# Side-chain substitutions in a minibinder against RimM

The target was the ribosome maturation factor RimM from Marispirochaeta.

Target sequence: MERITVARIGKTHGVKGYVKVNSFSGSYDHFGDIEEGTLVFRHGKEISVRIEEVVPFGDRVLLKFVGYDSPEAARTLTGGELWVDKKHAAPLGKDEYYIADLKGCSVFFGDRDCGSVIGVAETGQADLLEIKTPDRGFRYLPLKDEYVGGVDTKAGRIELKVDWILE

Starting binder: QPSYFDLAALGISEEEFERLLNEARERMKKAGKLDDDEEEVFKEAYEDFKENGEVSVYMLLILLYYL

The predicted pose of the binder on its target:
Amino acid sequence: MERITVARIGKTHGVKGYVKVNSFSGSYDHFGDIEEGTLVFRHGKEISVRIEEVVPFGDRVLLKFVGYDSPEAARTLTGGELWVDKKHAAPLGKDEYYIADLKGCSVFFGDRDCGSVIGVAETGQADLLEIKTPDRGFRYLPLKDEYVGGVDTKAGRIELKVDWILE
Amino acid sequence: QPSYFDLAALGISEEEFERLLNEARERMKKAGKLDDDEEEVFKEAYEDFKENGEVSVYMLLILLYYL
């Protein structure tokens, strides 16, 4: 099963090895089922970890990792991106598409031609599309249900729900 | 699966990337979700892009969520 990142480990909390965590979505409901993962650090260091406790903390959670039982030990975890089995992540608005099928699609808001896809950045959950606009240069379109109503790669057409995302 | 993405390969300039970061940062701040730990993520993202044109997948997810 593929893994994806769900969080970045923040500063230590207390003296028993708890750490703060940031979720990119602002939601922490999915952490309760996560038992293990990989922390990935800048410059390539990775460590395998097991989560022994997820504790409510205001509008967020604290995590406790097995074997990290002091603030000194827990501090070594700060800055790690937590990668877990893909099943534990909330989808970011996903329709899976081949990259080649997305490149060259025209983007419309109603009848208005808003540009064409010339590039795609893949995250494993959702894509960021680079759009060459007719007269405003390049813009970036997240391939999310909030912004995109439909994708028809056979017709080469992407429909926007909102027109401001490319202004 | 790589943990970093070569964002410069899509043709984004440092100036364009900095603008995207600033916009996402401001939206995150307005939503009440920007703390000191997330401020560090934005600083690191800018440095990573300047160094080698790459961005962490975590930062890509922030951009996708807030922009």
């Amino acid at each position: 099963m593929e893994r994806i990142t769900v969080a970045r480990i923040g500063k230590t909390h207390g003296v028993k090895g708890y750490v703060k965590v940031n979720s990119f979505s602002g939601s922490y409901d999915h952490f309760g089922d996560i038992e293990e993962g990989t922390l990935v650090f800048r410059h390539g260091k990775e460590i395998s970890v097991r989560i022994e406790e997820v504790v409510p903390f205001g509008d967020r959670v604290l995590l406790k990792f097995v074997g990290y039982d002091s603030p000194e030990a827990a501090r070594t975890l700060t800055g790690g991106e937590l990668w877990v089995d893909k099943k534990h992540a909330a989808p970011l608005g996903k329709d899976e598409y081949y990259i080649a099928d997305l490149k060259g699609c025209s983007v419309f808001f109603g009848d208005r031609d808003c540009g064409s896809v010339i590039g795609v950045a893949e995250t494993g959950q959702a894509d960021l599309l680079e759009i060459k606009t007719p007269d405003r240069g390049f813009r970036y379109l997240p391939l999310k249900d909030e912004y995109v109503g439909g994708v028809d790669t056979k017709a080469g057409r992407i429909e926007l729900k909102v027109d401001w995302i490319l202004e | 699966q790589p943990s970093y993405f070569d964002l410069a390969a899509l043709g984004i300039s440092e100036e364009e990337f900095e603008r995207l970061l600033n916009e996402a940062r401001e939206r995150m701040k307005k939503a009440g979700k920007l703390d000191d730990d997330e401020e560090e993520v934005f600083k690191e993202a800018y440095e990573d892009f300047k160094e080698n044109g790459e961005v962490s997948v975590y930062m890509l997810l922030i951009l996708l969520y807030y922009l």

All structures were predicted, and every outcome came from scoring those models rather than from measurement.

## Step 1

Changing binder Ile12 to Val and Leu67 to Arg was predicted to be harmless but no improvement, so the start remained the working design. Loop position 12 had no stable contact either way. The terminal leucine had grazed target Tyr147, whereas arginine lay against target Ile165 and hydrogen-bonded to its backbone.

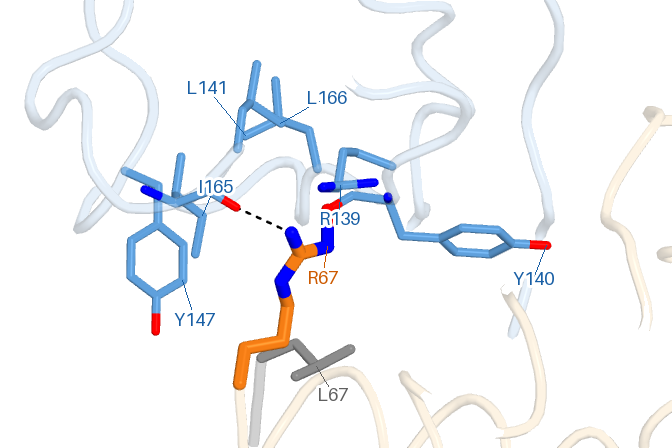
Leu67 to Arg near target Tyr147 and Ile165, with the old side chain gray, the new one orange and target residues blue. Throughout, dashed lines are the polar contacts of just the one model drawn; a bond that most other predictions lack is treated as absent in the text.

## Step 2

Asp35 to Ser with Tyr58 to Glu was predicted to be severely damaging. No reliable pose emerged. Loop residue Asp35 had hydrogen-bonded to target Asn22 and paired with Arg60, while Tyr58, on helix 3, had rested against target Ala7, Arg8, Phe24 and Glu81. A carboxylate beside Glu81 was plausibly repulsive, though either substitution could have contributed.

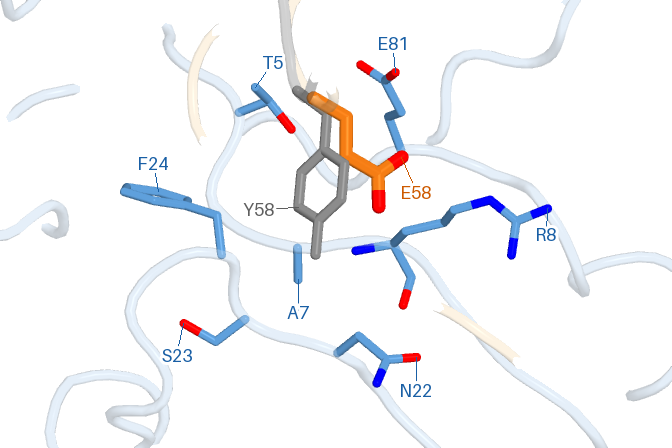
Tyr58 to Glu, laid onto the earlier pose, near target Arg8, Phe24 and Glu81.

## Step 3

Glu16 to Phe and Glu38 to Ser were together expected to reduce affinity. Phenylalanine gave helix 1 new contacts with target Ile165 and Glu167, but serine on helix 2 scarcely reached target Asn22, which glutamate had covered. That lost packing may have outweighed the gain.

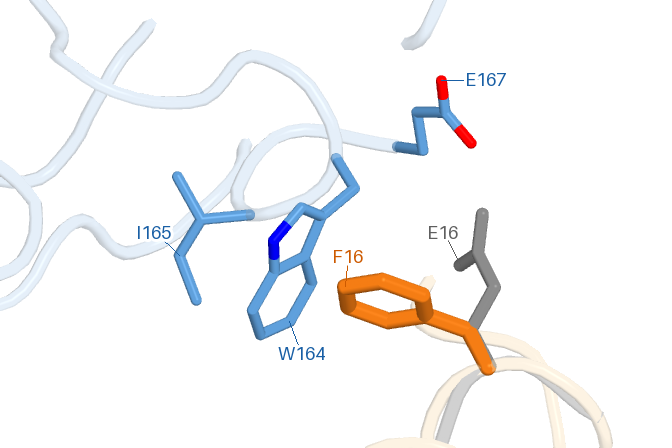
Glu16 to Phe near target Ile165 and Glu167, with the old binder laid onto the new pose.

## Step 4

The variant combining Phe5 to Trp and Tyr58 to Asn was far inferior by the score. Again, no pose was trustworthy. Phe5, on strand 1, had only brushed target Glu122, so suspicion fell mainly on replacing the well-packed ring at 58 with a small polar group.

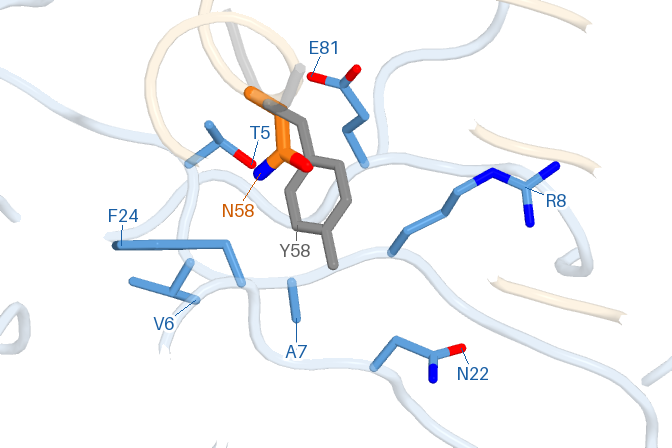
Tyr58 to Asn, laid onto the earlier pose, near target Ala7, Arg8 and Phe24.

## Step 5

Glu38 to Leu with Tyr58 to Phe was predicted to be advantageous and became the working design. Leucine kept the contact with target Asn22 without a charge. Phenylalanine gave up tyrosine's hydrogen bonds to the backbone of target Asn22 and Phe24, but retained its packing and added Thr5 and Ser23. Nonpolar surface may have mattered more here than those bonds.

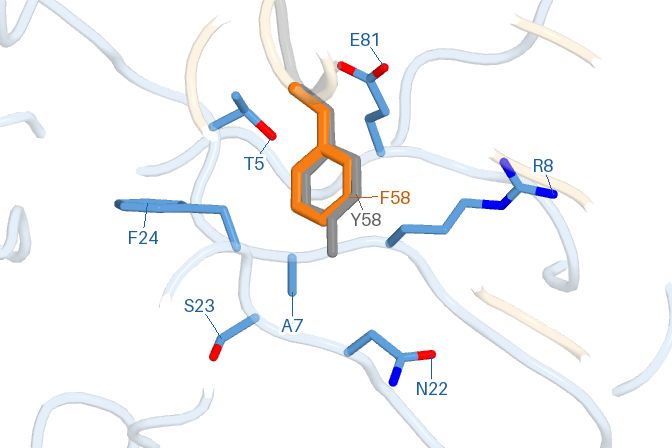
Tyr58 to Phe among target Thr5, Ala7, Arg8, Ser23 and Phe24.

## Step 6

Val41 to Ala and Leu61 to Lys were jointly expected to enhance affinity, and both were carried forward. The pose shifted. Alanine on helix 2 still touched target Arg8, and binder Asp37 gained a backbone hydrogen bond to that arginine, perhaps because the helix had more room.

On helix 3, Leu61 had contacted target Phe24, Thr123 and Gln125. Lysine kept the first two and hydrogen-bonded to the backbone of target Thr5 and Glu122, as suits a long nonpolar stem with a donor at its tip. Binder Phe5 reached target Leu128, while binder Leu64 lost target Pro142 and Lys144.

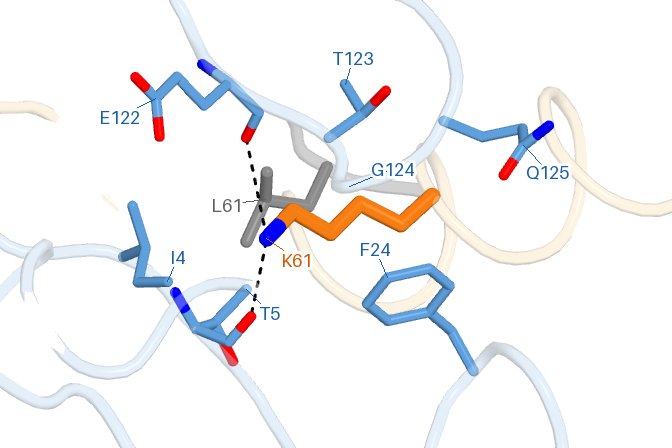
Leu61 to Lys near target Thr5, Phe24, Glu122 and Thr123.

## Step 7

With Phe5 to Asn and Phe58 to Leu, the design was expected to be a weaker binder. Asparagine traded packing on target Leu128 and Tyr140 for a hydrogen bond to the Glu122 backbone. Leucine reached target Thr5 and Val6 but lost Asn22, Ser23 and Phe24, suggesting that it could not span the site as a ring did.

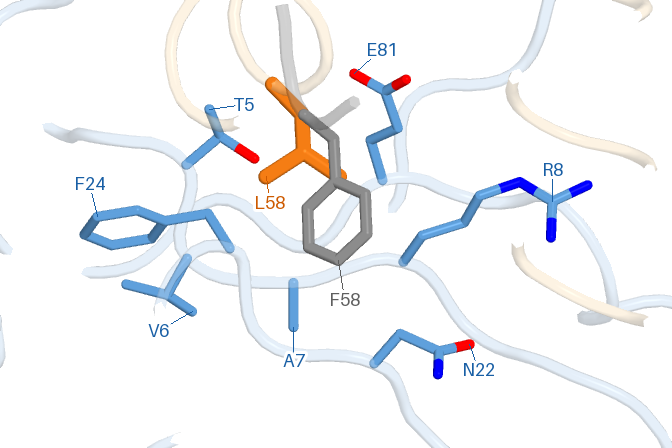
Phe58 to Leu near target Val6, Ala7, Arg8 and Phe24.

## Step 8

Leu10 to Phe with Tyr65 to Ala was predicted to be very harmful. Loop residue Leu10 had leaned on target Tyr140, whereas phenylalanine merely skimmed Arg139. Alanine on helix 3 lost tyrosine's contacts with target Phe24, Ser25 and Gln125. Two patches of packing vanished together, so their shares of the cost were unknown.

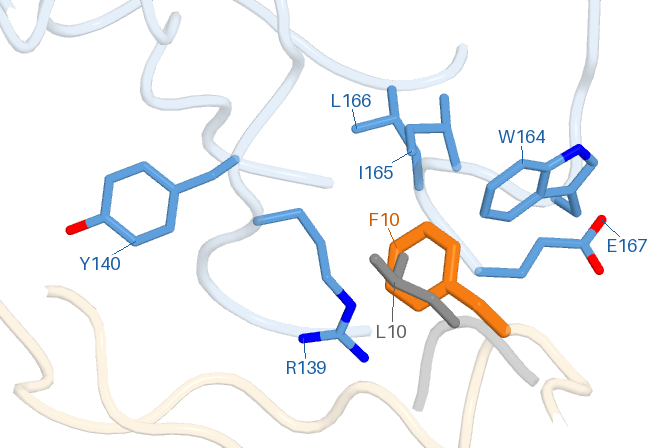
Leu10 to Phe near target Arg139 and Tyr140.

## Step 9

Tyr4 to Gln and Glu40 to Asp were predicted to be tolerated, without displacing the working design. Position 4 on strand 1 lost only a faint contact with target Arg42. Position 40 on helix 2 exchanged a glancing touch on target Arg8 for a salt bridge with Lys11. Exposed ion pairs often add little because water competes for both charges.

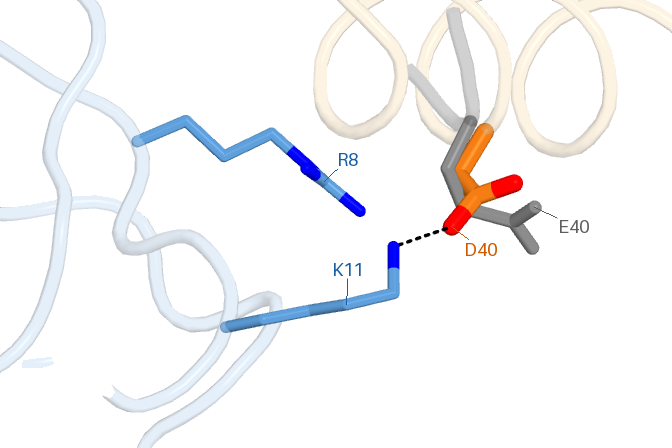
Glu40 to Asp near target Arg8 and Lys11.

## Step 10

Tyr4 to Ser with Glu44 to Tyr left predicted affinity about the same, and neither was retained. Serine made no lasting contact. On helix 2, Tyr44 kept the packing on target Arg42 but lost the salt bridge to Arg8. Binder Glu40 took over that pairing, possibly compensating.

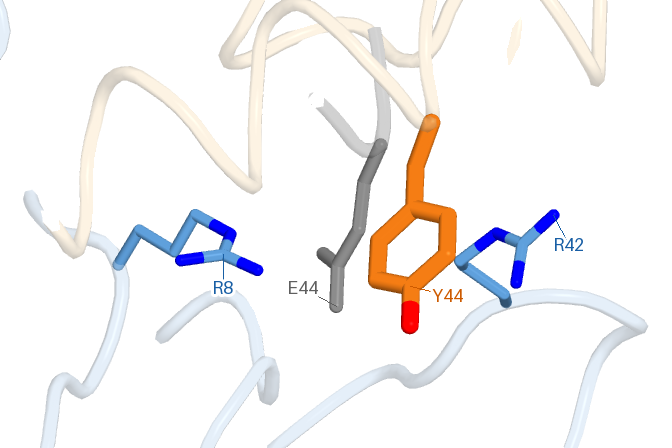
Glu44 to Tyr near target Arg8 and Arg42.

## Step 11

Reverting Leu38 to Glu and Phe58 to Tyr was expected to reduce affinity sharply. Glutamate still touched target Asn22. Tyrosine regained a hydrogen bond to the Asn22 backbone but no longer packed on that residue or on Ser23, and binder Phe5 left target Leu128. This reinforced step 5 without separating the two positions.

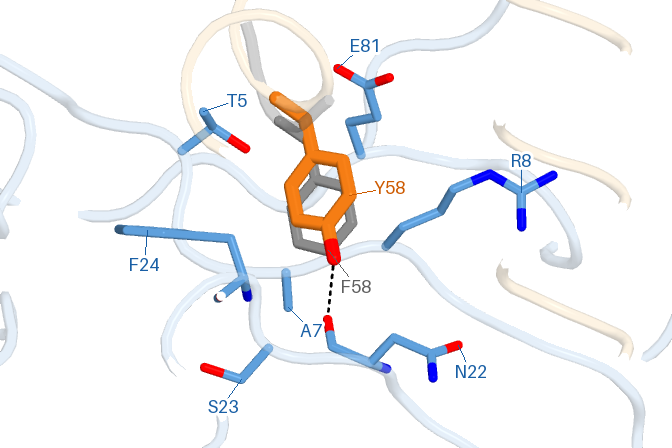
Phe58 to Tyr near target Asn22, Ser23, Phe24 and Glu81.

## Step 12

Gln1 to Ser and Ser3 to Pro were neutral by the score, and the working design stood. In this terminal loop, position 1 made only marginal contacts either way, and proline sat on target Val40 and Trp83 as serine had. Binder Phe5 lost target Leu128 here too, so that loss alone need not be costly.

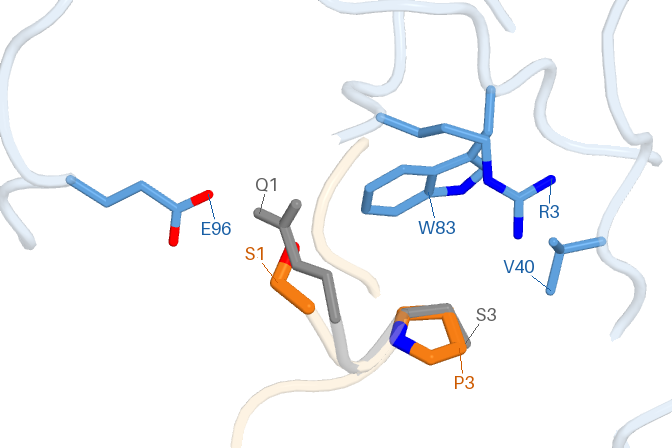
Gln1 to Ser and Ser3 to Pro near target Arg3, Val40 and Trp83, with the old binder laid onto the new pose.

## Step 13

Leu34 to Phe with Tyr66 to Trp was predicted to be helpful, giving a new working design. Loop position 34 made no persistent target contact, but neighbouring binder Lys33 gained a hydrogen bond to the target Gly26 backbone and a salt bridge with Asp59. On helix 3, tyrosine had hardly reached target Phe24 and Ser25, whereas tryptophan, which carries an indole NH, hydrogen-bonded to the Phe24 backbone. Either substitution could have supplied the benefit.

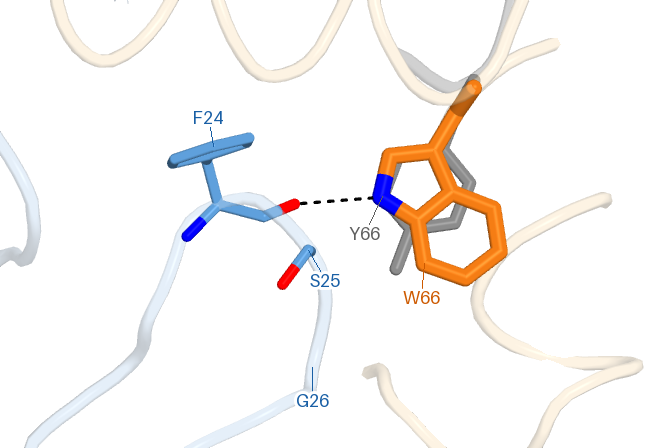
Tyr66 to Trp near target Phe24, Ser25 and Gly26.

## Step 14

Ala41 to Trp and Ser56 to Asn were expected to make a much weaker binder. Asparagine on strand 2 preserved serine's hydrogen bond to target Glu81. Tryptophan extended beyond target Arg8 to Ile9, Gly10 and Asn22, but binder Asp37 lost its backbone bond to Arg8 and its salt bridge with target Lys20. The bulk may have propped helix 2 away.

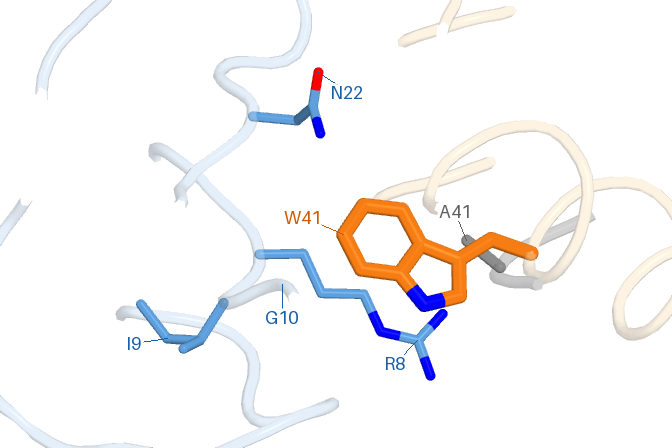
Ala41 to Trp against target Arg8, Ile9, Gly10 and Asn22.

## Step 15

Phe58 to Trp with Tyr65 to Asn was inferior by the score. Tryptophan gained target Thr5 and Asn22, including a hydrogen bond to the latter's backbone, but lost Val6 and Ser23. Asparagine replaced packing on target Phe24 and Ser25 with a bond to the Phe24 backbone, and binder Lys33 left target Gly26. The new hydrogen bonds apparently did not repay these losses.

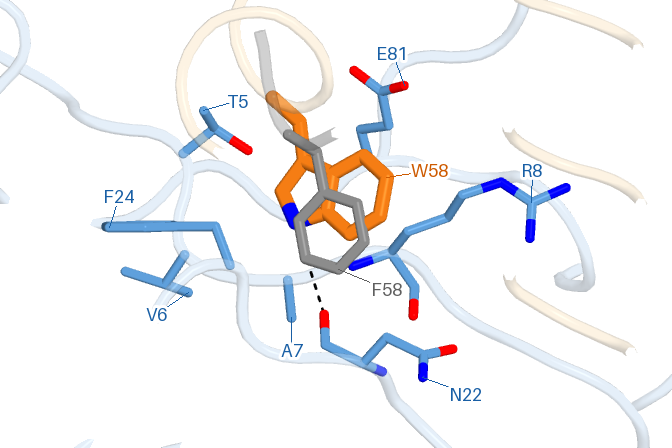
Phe58 to Trp near target Thr5, Arg8, Asn22 and Phe24.

## Step 16

Phe5 to Val and Ala41 to Ile were predicted to be strongly damaging together. Valine fell short of target Leu128. Isoleucine still touched target Arg8, but binder Asp37 lost the same two interactions as in step 14, again suggesting crowding at position 41.

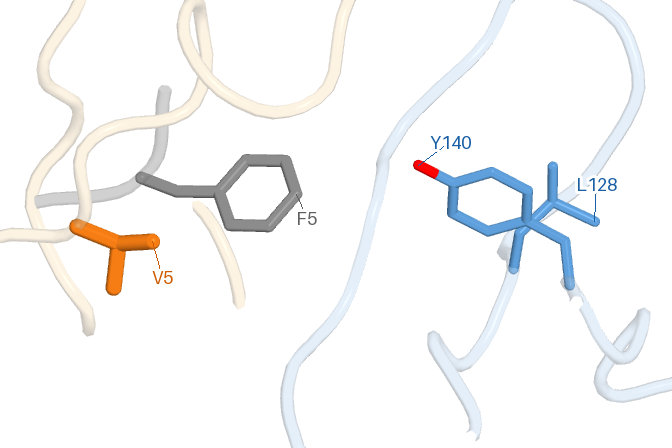
Phe5 to Val near target Leu128 and Tyr140.

## Step 17

Asp35 to Asn with Ala41 to Trp was expected to reduce affinity. Asparagine kept the hydrogen bond to target Asn22 and added one to Asp59, but lost the salt bridge with Arg60, which binder Asp36 and Asp37 took up. Tryptophan again spread over target Arg8, Ile9, Gly10 and Asn22, and Asp37 again lost its backbone bond to Arg8.

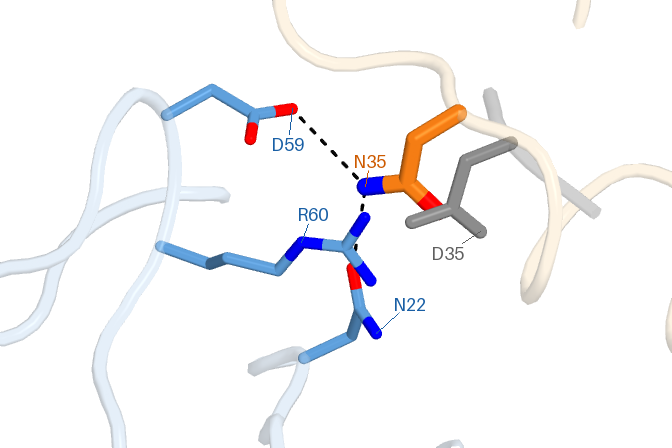
Asp35 to Asn near target Asn22, Asp59 and Arg60.

## The final design and what the predictions favor

The best design came from step 13. It carried Phe34, Leu38, Ala41, Phe58, Lys61 and Trp66, had a confidently modelled interface, and was expected to be a far stronger binder than the start.

Final binder: QPSYFDLAALGISEEEFERLLNEARERMKKAGKFDDDLEEAFKEAYEDFKENGEVSVFMLKILLYWL

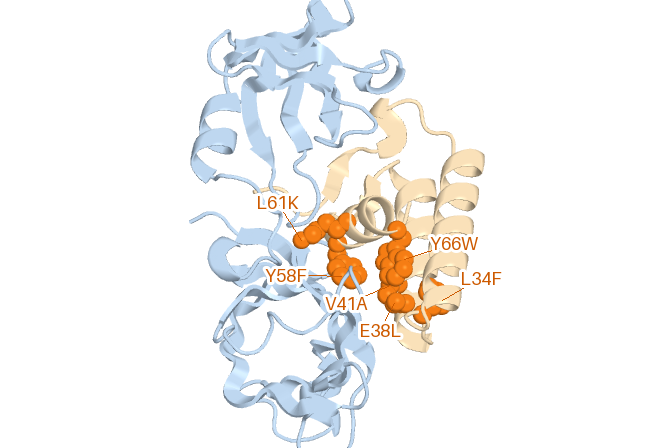
The final complex, with the target pale blue, the binder pale orange and side chains differing from the start as orange spheres.

Because substitutions came in pairs, single-position preferences remained inferences. On helix 3, the predictions favored phenylalanine at 58, spanning target Val6, Ala7, Arg8, Ser23 and Phe24. Around target Phe24 they favored Lys61, which also bonded to the Thr5 backbone, along with the ring of Tyr65 and the hydrogen bond of Trp66.

On helix 2, they favored nonpolar Leu38 against target Asn22 and a small residue at 41 against Arg8. Binder Asp35 and Asp37 complemented target Arg60, Lys11 and Lys20, while binder Phe5 and Leu10 covered target Leu128 and Tyr140. Binder positions 1, 3, 4, 12, 40, 44 and 67 tolerated the changes tried.

The changes to avoid, by these predictions, were bulk at 41, small side chains at 65, and departures from phenylalanine at 58, especially to non-aromatic polar residues.